The starting design was a 93-residue minibinder modelled against a PIN domain-containing protein, lying across a mostly helical face of it.

Target sequence: MPTIVLDTNILVAALLRGGGSARTVVRACLTGQYLPVLGPALFAEYEEVLGREALFADAVLPANEREEVFNGFLHQCQWIEVFFGWRPNLPDEADNHLIELAIAAQADAIVTRNLRDVARGELKFPNLKVLTPEQCLEEFPCPR

Starting design: RSLVAIQNRLLDAIGITDPRDLRRIRAYYAIASRQRGGPLTDEEFAEVIREVTGEPLDVLLRRLEGAGEQLARFYSHYSPEALRENAEEILRR

This is the structural model for those sequences.
């Protein structure tokens, strides 16, 4: 079972549109075929972005169902840092938080569409893959 | 049926109504209960709530005396598997 770090924009895409590779990846997490990891920085980003009402104005899922999906997703995540490490301020490392989480979790991949900035981490950490949702589904096939 | 709405009603019974606090408490409960291997004790849950809201621990423990058992029954009845299955069903539609 591959361990992945899911970029916030992939979770957002799964909530905005019916179907597509982003939704397939999130469903694979919920069915236990992928193990998503989470930590305080990424969780804070999820919270902030999911609270942007204008972002979801045209979403296929209403707000209550987006909350249900997020809640179920959180119960699948493996947490790398315990809640006693919670900070009132956002971490200063926000630009590279996906890479830092992936290293700490020994993740198999980061799933993102922002390959340019995250790929610099891949060059330094050759066992870590940076994949689009489509590439993730090809690299780690799962039943539909 | 909204499982989040049920969780929110239970947390509302102990004075937690701010949507941001509700999400954080649900998340940190999930973390702590996973590490523990089961439902949190009232003391453990009060610490989760205190980390999010900043309210005094003795106040939180008093509120939990009647409500903490209901939350424990919720998590034993609506397992992490049930919460994930509900989320997956929504994404299938």
């Amino acid at each position: 079972m591959p361990t992945i770090v899911l970029d916030t924009n992939i979770l957002v895409a799964a909530l905005l549109r019916g179907g597509g590779s982003a939704r397939t990846v999130v469903r694979a997490c919920l069915t236990g075929q992928y193990l998503p990891v989470l930590g305080p920085a990424l969780f804070a980003e999820y919270e902030e972005v999911l609270g942007r009402e204008a972002l979801f104005a045209d979403a296929v899922l209403p707000a209550n169902e987006r909350e249900e999906v997020f809640n179920g997703f959180l119960h699948q995540c493996q947490w790398i840092e315990v809640f006693f490490g919670w900070r009132p301020n956002l971490p200063d490392e926000a630009d590279n938080h996906l890479i830092e989480l992936a290293i700490a979790a020994q993740a198999d991949a980061i799933v993102t569409r922002n390959l340019r900035d995250v790929a610099r981490g891949e060059l330094k950490f050759p066992n870590l893959k940076v994949l689009t949702p489509e590439q993730c589904l090809e690299e780690f096939p799962c039943p539909r | 049926r909204s499982l989040v709405a049920i969780q929110n009603r239970l947390l509302d019974a102990i004075g937690i109504t701010d949507p941001r606090d509700l999400r954080r408490i649900r998340a940190y409960y999930a973390i702590a209960s996973r590490q523990r291997g089961g439902p949190l004790t009232d003391e453990e849950f009060a610490e989760v709530i205190r980390e999010v809201t900043g309210e005094p621990l003795d106040v939180l423990l008093r509120r939990l005396e009647g409500a903490g058992e209901q939350l424990a029954r919720f998590y034993s009845h609506y397992s992490p598997e049930a919460l994930r299955e509900n989320a997956e069903e929504i994404l299938r539609r």

All structures and binding effects described here were computed, not measured. The binder's N-terminus and helix 1 met target E67, E68 and N71. Helix 2 ran from the acidic target residues E47 and E67, across F43, to H75 and W79. Helix 6 covered target L30, L61 and V69, with R23 and R27 of the target alongside. Each round altered the parent, meaning the best design so far.

Round 1 changed E to D at position 88 and I to W at position 90. Binder E88 had formed a salt bridge with target R27 and rested against L30 and T31, while I90 lay on target L61, E65, E68 and V69. The pair was predicted to stabilize the complex, and both changes were kept. D88 held only the salt bridge. W90 still covered target L61, E65 and V69 and added a hydrogen bond to E68. An indole offers both a broad nonpolar face and an NH donor, which may suit this mixed patch, though neither change was tested alone.

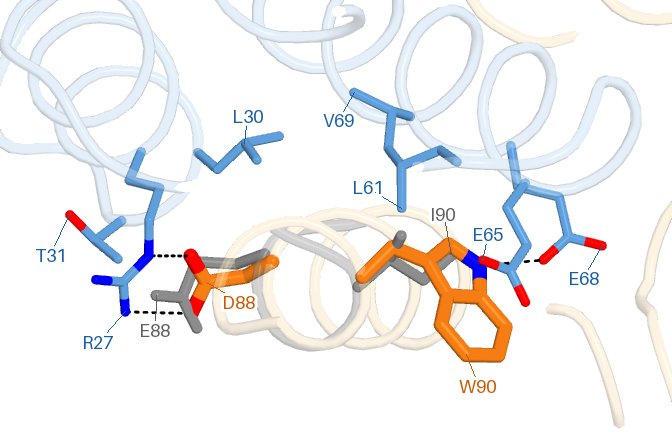
Binder changes E88D and I90W near target R27, L61, E68 and V69, with old side chains gray, new ones orange and target residues blue. In every panel, a dashed line is a polar contact in that particular model; some don't hold up in repeat predictions, and the text doesn't count them.

Round 2 changed S to H at position 2 and R to I at position 23. In the parent, S2 only grazed target E68, and binder R23 leaned on target E67. The prediction was a strongly destabilized complex, with no reliable placement of the binder. Losing a positive charge beside an acidic patch was one possible cause.

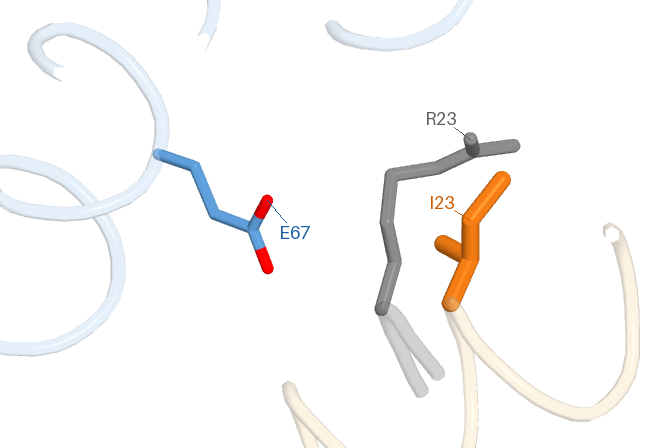
Binder R23I beside target E67, overlaid on the parent's pose.

In round 3, R went to S at position 34 and D to H at position 88. Binder R34 had lain against target H75 and hydrogen-bonded to the C77 backbone, and D88 had paired with target R27. Together the changes were predicted to destabilize the complex severely, and the binding mode became uncertain. Serine probably could not reach that backbone, and a mostly neutral histidine would be a poor partner for arginine.

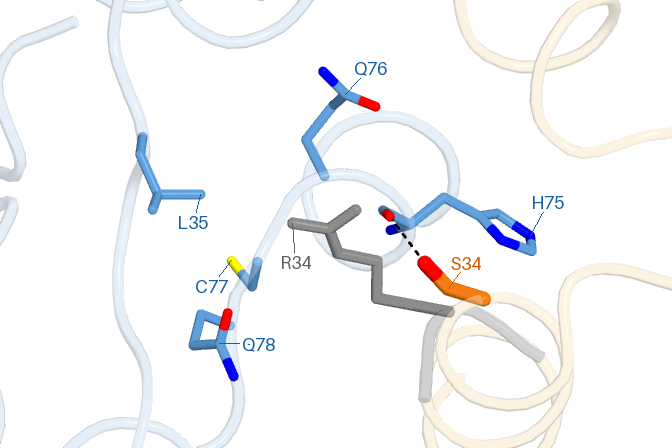
Binder R34S near target H75, Q76 and C77.

Round 4 tried R to F at position 24 and Y to E at position 28, both on helix 2. R24 had made a salt bridge with target E47, and Y28 had touched target F43. A large predicted destabilization followed, without a dependable pose. The pair removed a positive charge near a glutamate and put a carboxylate beside an aromatic ring, and either mismatch could have been responsible.

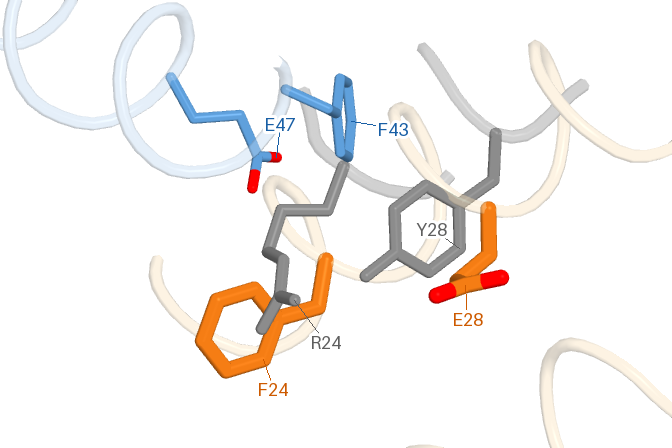
Binder R24F and Y28E with target F43 and E47, overlaid on the parent's pose.

Round 5 changed R to Q at both positions 34 and 93. Binder R34 had engaged target H75 and the C77 backbone, while R93 formed a salt bridge with target E65. This was predicted to destabilize the complex considerably. Q34 stayed against H75 but lost the backbone hydrogen bond, and Q93 merely brushed target R23. Binder R23 regained a salt bridge to target E67, but A30 and I31 lost contact with target N71 and L74, respectively. Glutamine, shorter and neutral, apparently could not stand in for arginine at one or both sites.

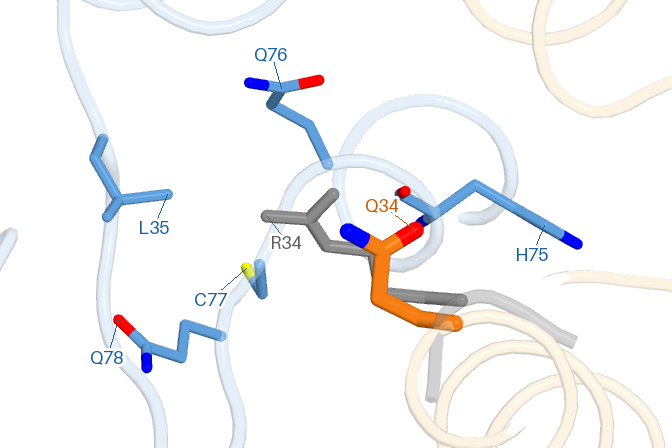
Binder R34Q near target H75, Q76 and C77.

Round 6 replaced S with Y at position 2 and S with Q at position 33. The first serine had been at the fringe of target E68, and the second hydrogen-bonded to target H75. The complex was predicted to be much less stable, and no trustworthy pose emerged. Both replacements were larger, so crowding was plausible at either site.

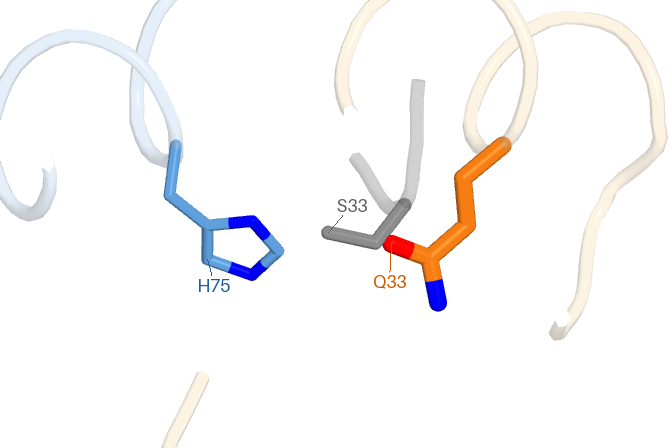
Binder S33Q beside target H75, overlaid on the parent's pose.

Round 7 changed I to L at position 14, a helix 1 residue with no consistent target contact. The swap was predicted to destabilize the complex markedly. L14 also stayed off the target, but the pose shifted. Binder R34 and Y78 picked up target Q76 and H75, respectively, while L3 lost its backbone hydrogen bond to target E68, A30 left N71 and I31 left F43. Altered packing within the binder may have moved its helices, although the contacts did not establish a cause.

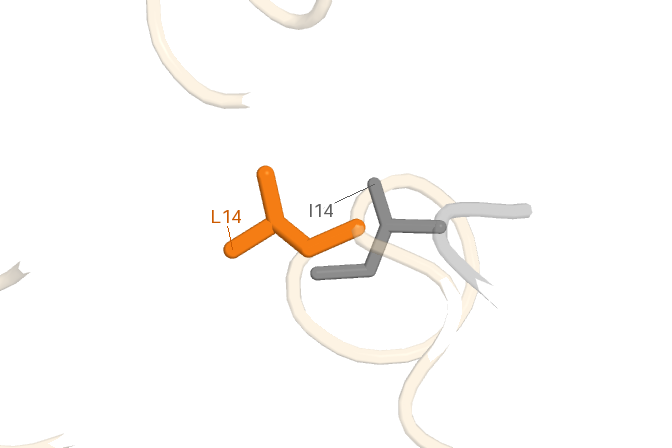
Binder I14L, with no target residue close enough to draw.

Round 8 changed I to T at position 31, where the isoleucine sat among target F43, L74 and W79. Threonine was predicted to destabilize the complex greatly, leaving the binder without a well-defined position. It kept the branched shape but was smaller and carried a hydroxyl. Since nothing else changed, this was good evidence that the patch favored a nonpolar side chain large enough to cover it.

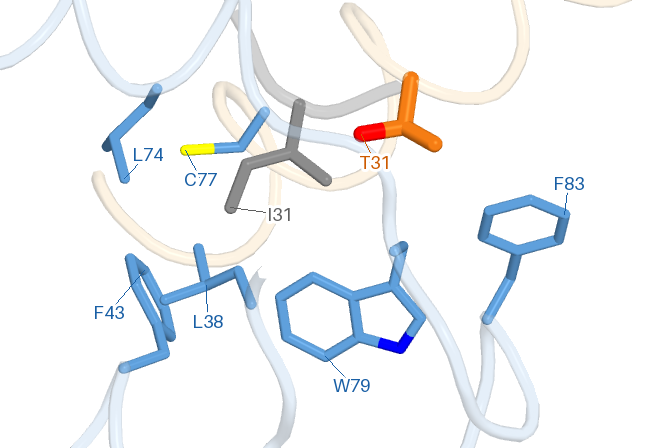
Binder I31T among target F43, L74 and W79.

For round 9, R became T at position 23 and R became Y at position 26. Both binder arginines had contacted target E67, R26 through a salt bridge. Predicted stability fell sharply, and the pose was unresolved. Stripping both positive charges from around this glutamate was a likely reason.

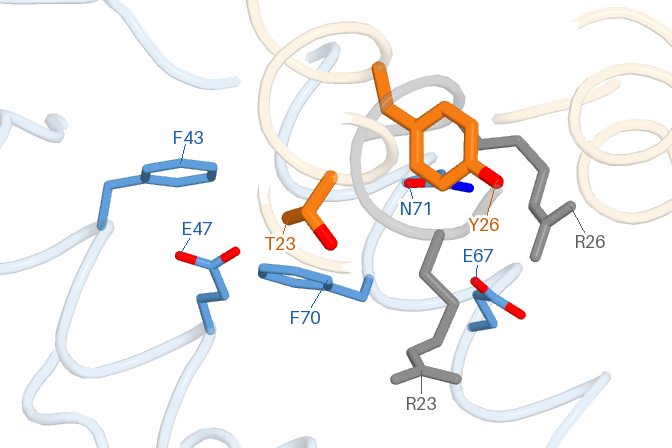
Binder R23T and R26Y near target E47, E67 and F70.

Round 10 changed R to N at position 24 and R to K at position 34, altering the binder's partners for target E47 and for H75 and the C77 backbone. The result was a far less stable predicted complex with no convincing pose. Asparagine could not form a salt bridge, and lysine kept the charge but lacked arginine's flat, multi-donor tip. Replacements at position 34 had fared poorly each time, but always alongside another change.

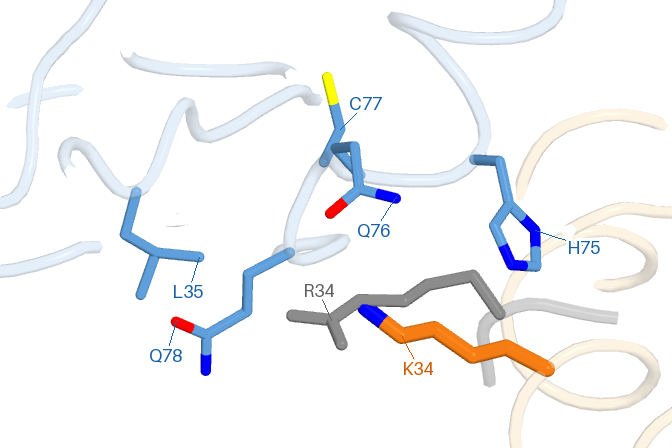
Binder R34K near target H75, Q76 and C77.

Round 11 changed W back to I at position 90 and L to R at position 91. W90 had covered target L61, E65 and V69 and hydrogen-bonded to E68. L91 had nestled among target R23, V26, R27 and V69, with a backbone hydrogen bond to that R23. These changes were predicted to destabilize the complex heavily, and the binder could not be placed reliably. Isoleucine had been accommodated in the starting design, so suspicion fell more on R91, a positive charge in a nonpolar site flanked by target arginines.

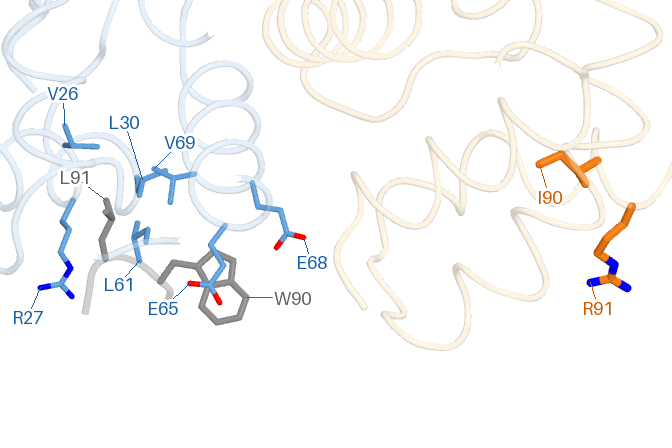
Binder W90I and L91R near target V26, R27, L61 and V69, overlaid on the parent's pose.

Round 12 changed A to V at position 27 and A to E at position 87. Binder A27 had faced target F43, and A87 had faced target L30 and V69. The calculation predicted strong destabilization and gave no settled pose. These alanines may have let the helices approach closely, leaving little room for a branched valine or for a charged glutamate against nonpolar residues.

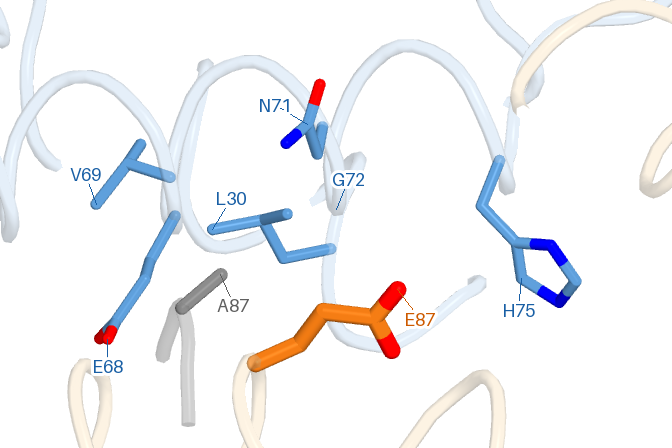
Binder A87E near target L30, E68 and V69.

Round 13 changed E to A at position 51 and L to V at position 83. Binder E51, on helix 3, had no lasting target contact, and L83 only skimmed target G72. The combination was predicted to stabilize the complex and became the new parent. A51 remained off the interface, whereas V83 settled against target L30, G72 and Q76. Binder L3, V4 and Q7 gained contacts around target E68 and N71, while binder R23, A30 and I31 lost those to target E67, N71 and L74. The compact valine may have seated helix 6 better, but a contribution from A51 could not be excluded.

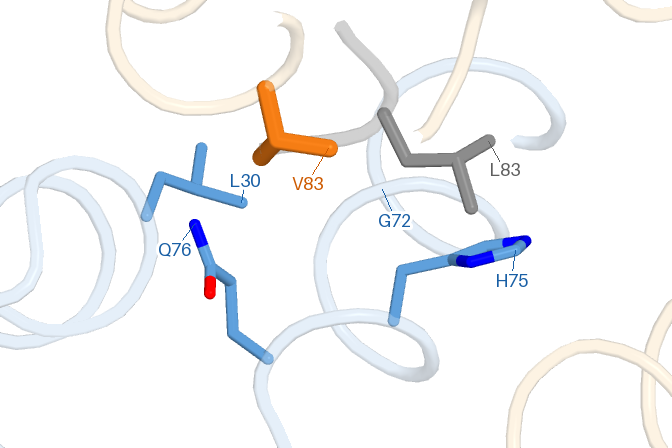
Binder L83V with target L30, G72 and Q76, the old binder overlaid on the new pose.

Round 14 tried V to F at position 83 and R to M at position 84. V83 had occupied the space by target L30, G72 and Q76, and R84 had rested on target T31. With both changes, the complex was predicted to lose much of its stability, and the pose was indeterminate. A phenyl ring may have been too bulky where valine fitted, though methionine's part was unknown.

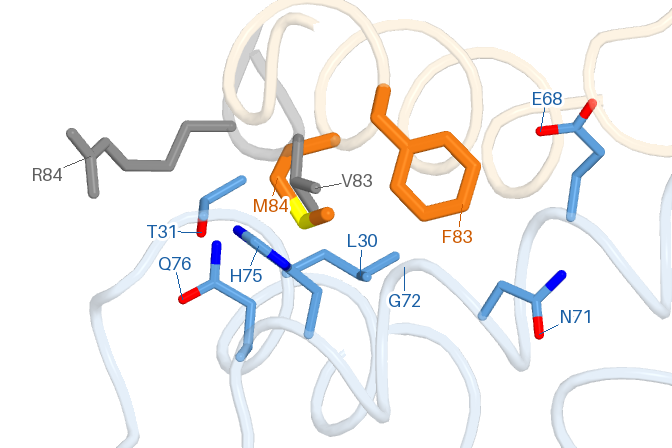
Binder V83F and R84M near target L30, T31, G72 and Q76.

In round 15, L went to K at position 91 and R to Y at position 92. In this parent, L91 touched target R23, R27, L30 and V69, and R92 formed a salt bridge with target E65. A major destabilization was predicted, with no credible pose. As in round 11, a positive charge had entered the leucine's site beside target arginines, and here tyrosine also removed a charge pair.

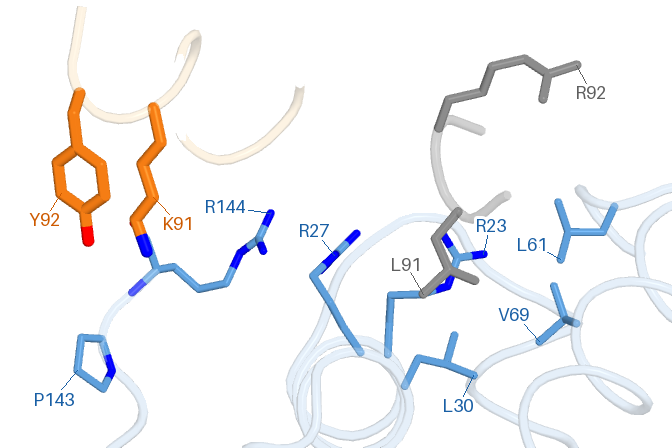
Binder L91K and R92Y near target R23, R27, L30 and V69, overlaid on the parent's pose.

Round 16 changed V to Y at position 4 and R to Y at position 84. V4 had lain against target E68 and N71, with a backbone hydrogen bond to E68, and R84 against target T31. The tyrosines were predicted to destabilize the complex substantially, and the binder's placement was doubtful. A large ring at position 4 might have pushed the backbone away from E68, though position 84 could also have been at fault.

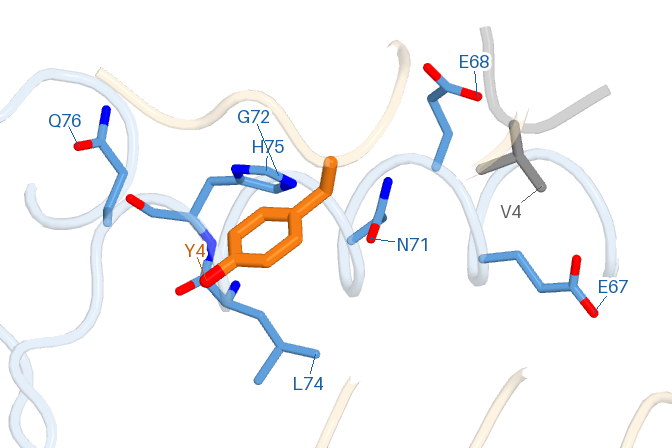
Binder V4Y near target E67, E68 and N71, overlaid on the parent's pose.

Round 17 changed R to F at position 26, the binder's salt-bridge partner for target E67. On its own, this was predicted to destabilize the complex greatly. F26 found target F43, L74 and H75, and binder R34 gained a hydrogen bond to the target's C77 backbone. However, binder L3, V4 and Q7 lost interactions with target E68 and N71. The new nonpolar contacts apparently did not repay the loss of the salt bridge and the loosened N-terminal end.

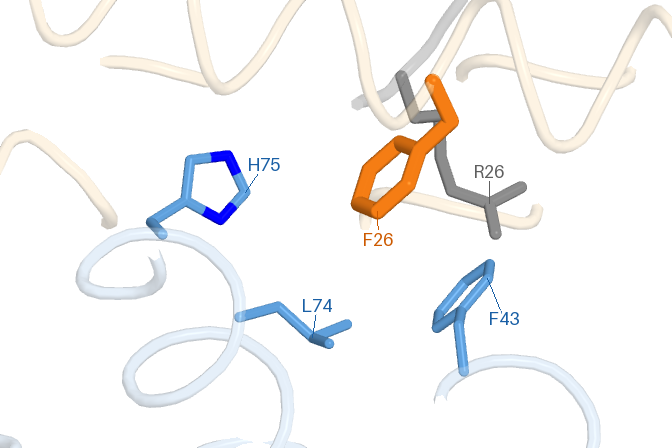
Binder R26F with target F43, L74 and H75, the old binder overlaid on the new pose.

Round 18 changed Q to K at position 7 and P to A at position 80. Q7 had hydrogen-bonded to target N71, and P80 had a backbone hydrogen bond with target Q76. The predicted complex was far less stable, and its geometry was unreliable. Lysine cannot both donate and accept hydrogen bonds as an amide does, and alanine may have relaxed the start of helix 6.

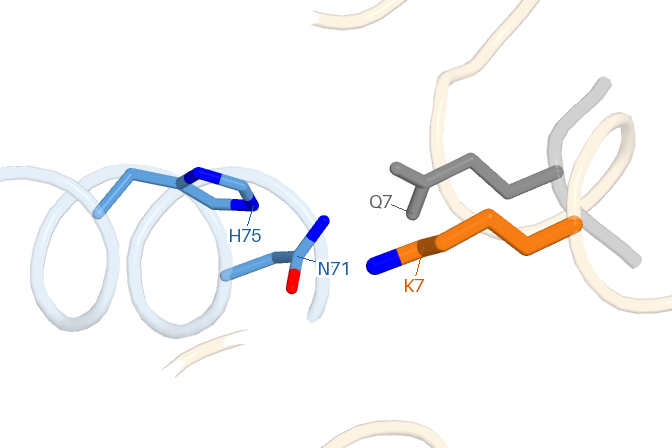
Binder Q7K near target N71 and H75, overlaid on the parent's pose.

Round 19 changed H to V at position 77, a residue of binder helix 5 with no persistent target contact. Valine was predicted to stabilize the complex and was kept. It made no steady contact either, and binder L3 and R34 lost packing against target E68 and C77, respectively. The contacts did not explain the gain.

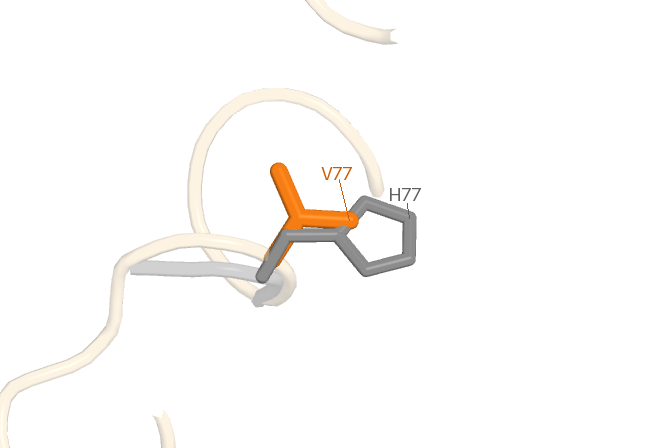
Binder H77V, with no target residue close enough to draw.

The round 19 design was the best overall, and its complex was predicted to be much more stable than the starting one, with a well-defined interface. It carried E51A, H77V, V83 in place of leucine, E88D and I90W.

Final design: RSLVAIQNRLLDAIGITDPRDLRRIRAYYAIASRQRGGPLTDEEFAEVIRAVTGEPLDVLLRRLEGAGEQLARFYSVYSPEAVRENADEWLRR

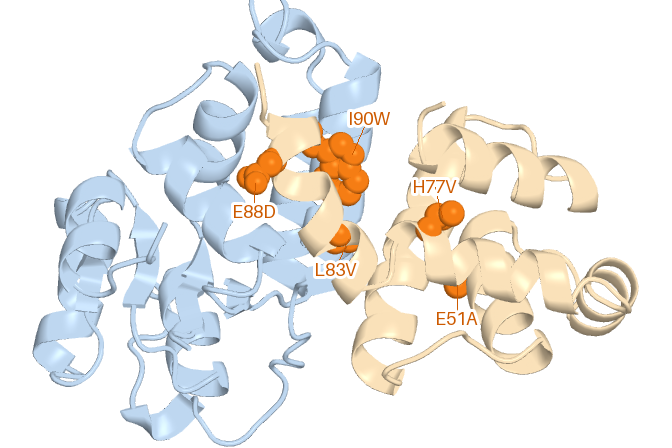
The final complex, with the target pale blue, the binder pale orange and side chains that differ from the start as orange spheres.

The predictions favored a binder with nonpolar contacts along helices 2 and 6 and complementary charges around them. The clearest evidence, from single changes, supported isoleucine at position 31 near target W79 and arginine at position 26 opposite target E67. Threonine at the first and phenylalanine at the second were costly, as was even a conservative swap at position 14, off the interface.

Support for the rest came from paired changes or modelled contacts and was less certain. On helix 6, the predictions favored a compact valine at 83, alanine at 87, tryptophan at 90 and leucine at 91 over target L30, V69 and G72, with aspartate at 88 facing target R27. On helix 2, they favored arginine at 24 for target E47, alanine at 27 and tyrosine at 28 against target F43, and arginine at 34 near target Q76. Binder R93 paired with target E65, while S2, V4, Q7 and Y78 held the region around target E68 and N71. The changes to avoid were those that added bulk at close contacts, put charge on nonpolar patches, especially a positive charge at 91, or removed the arginines facing the target's glutamates.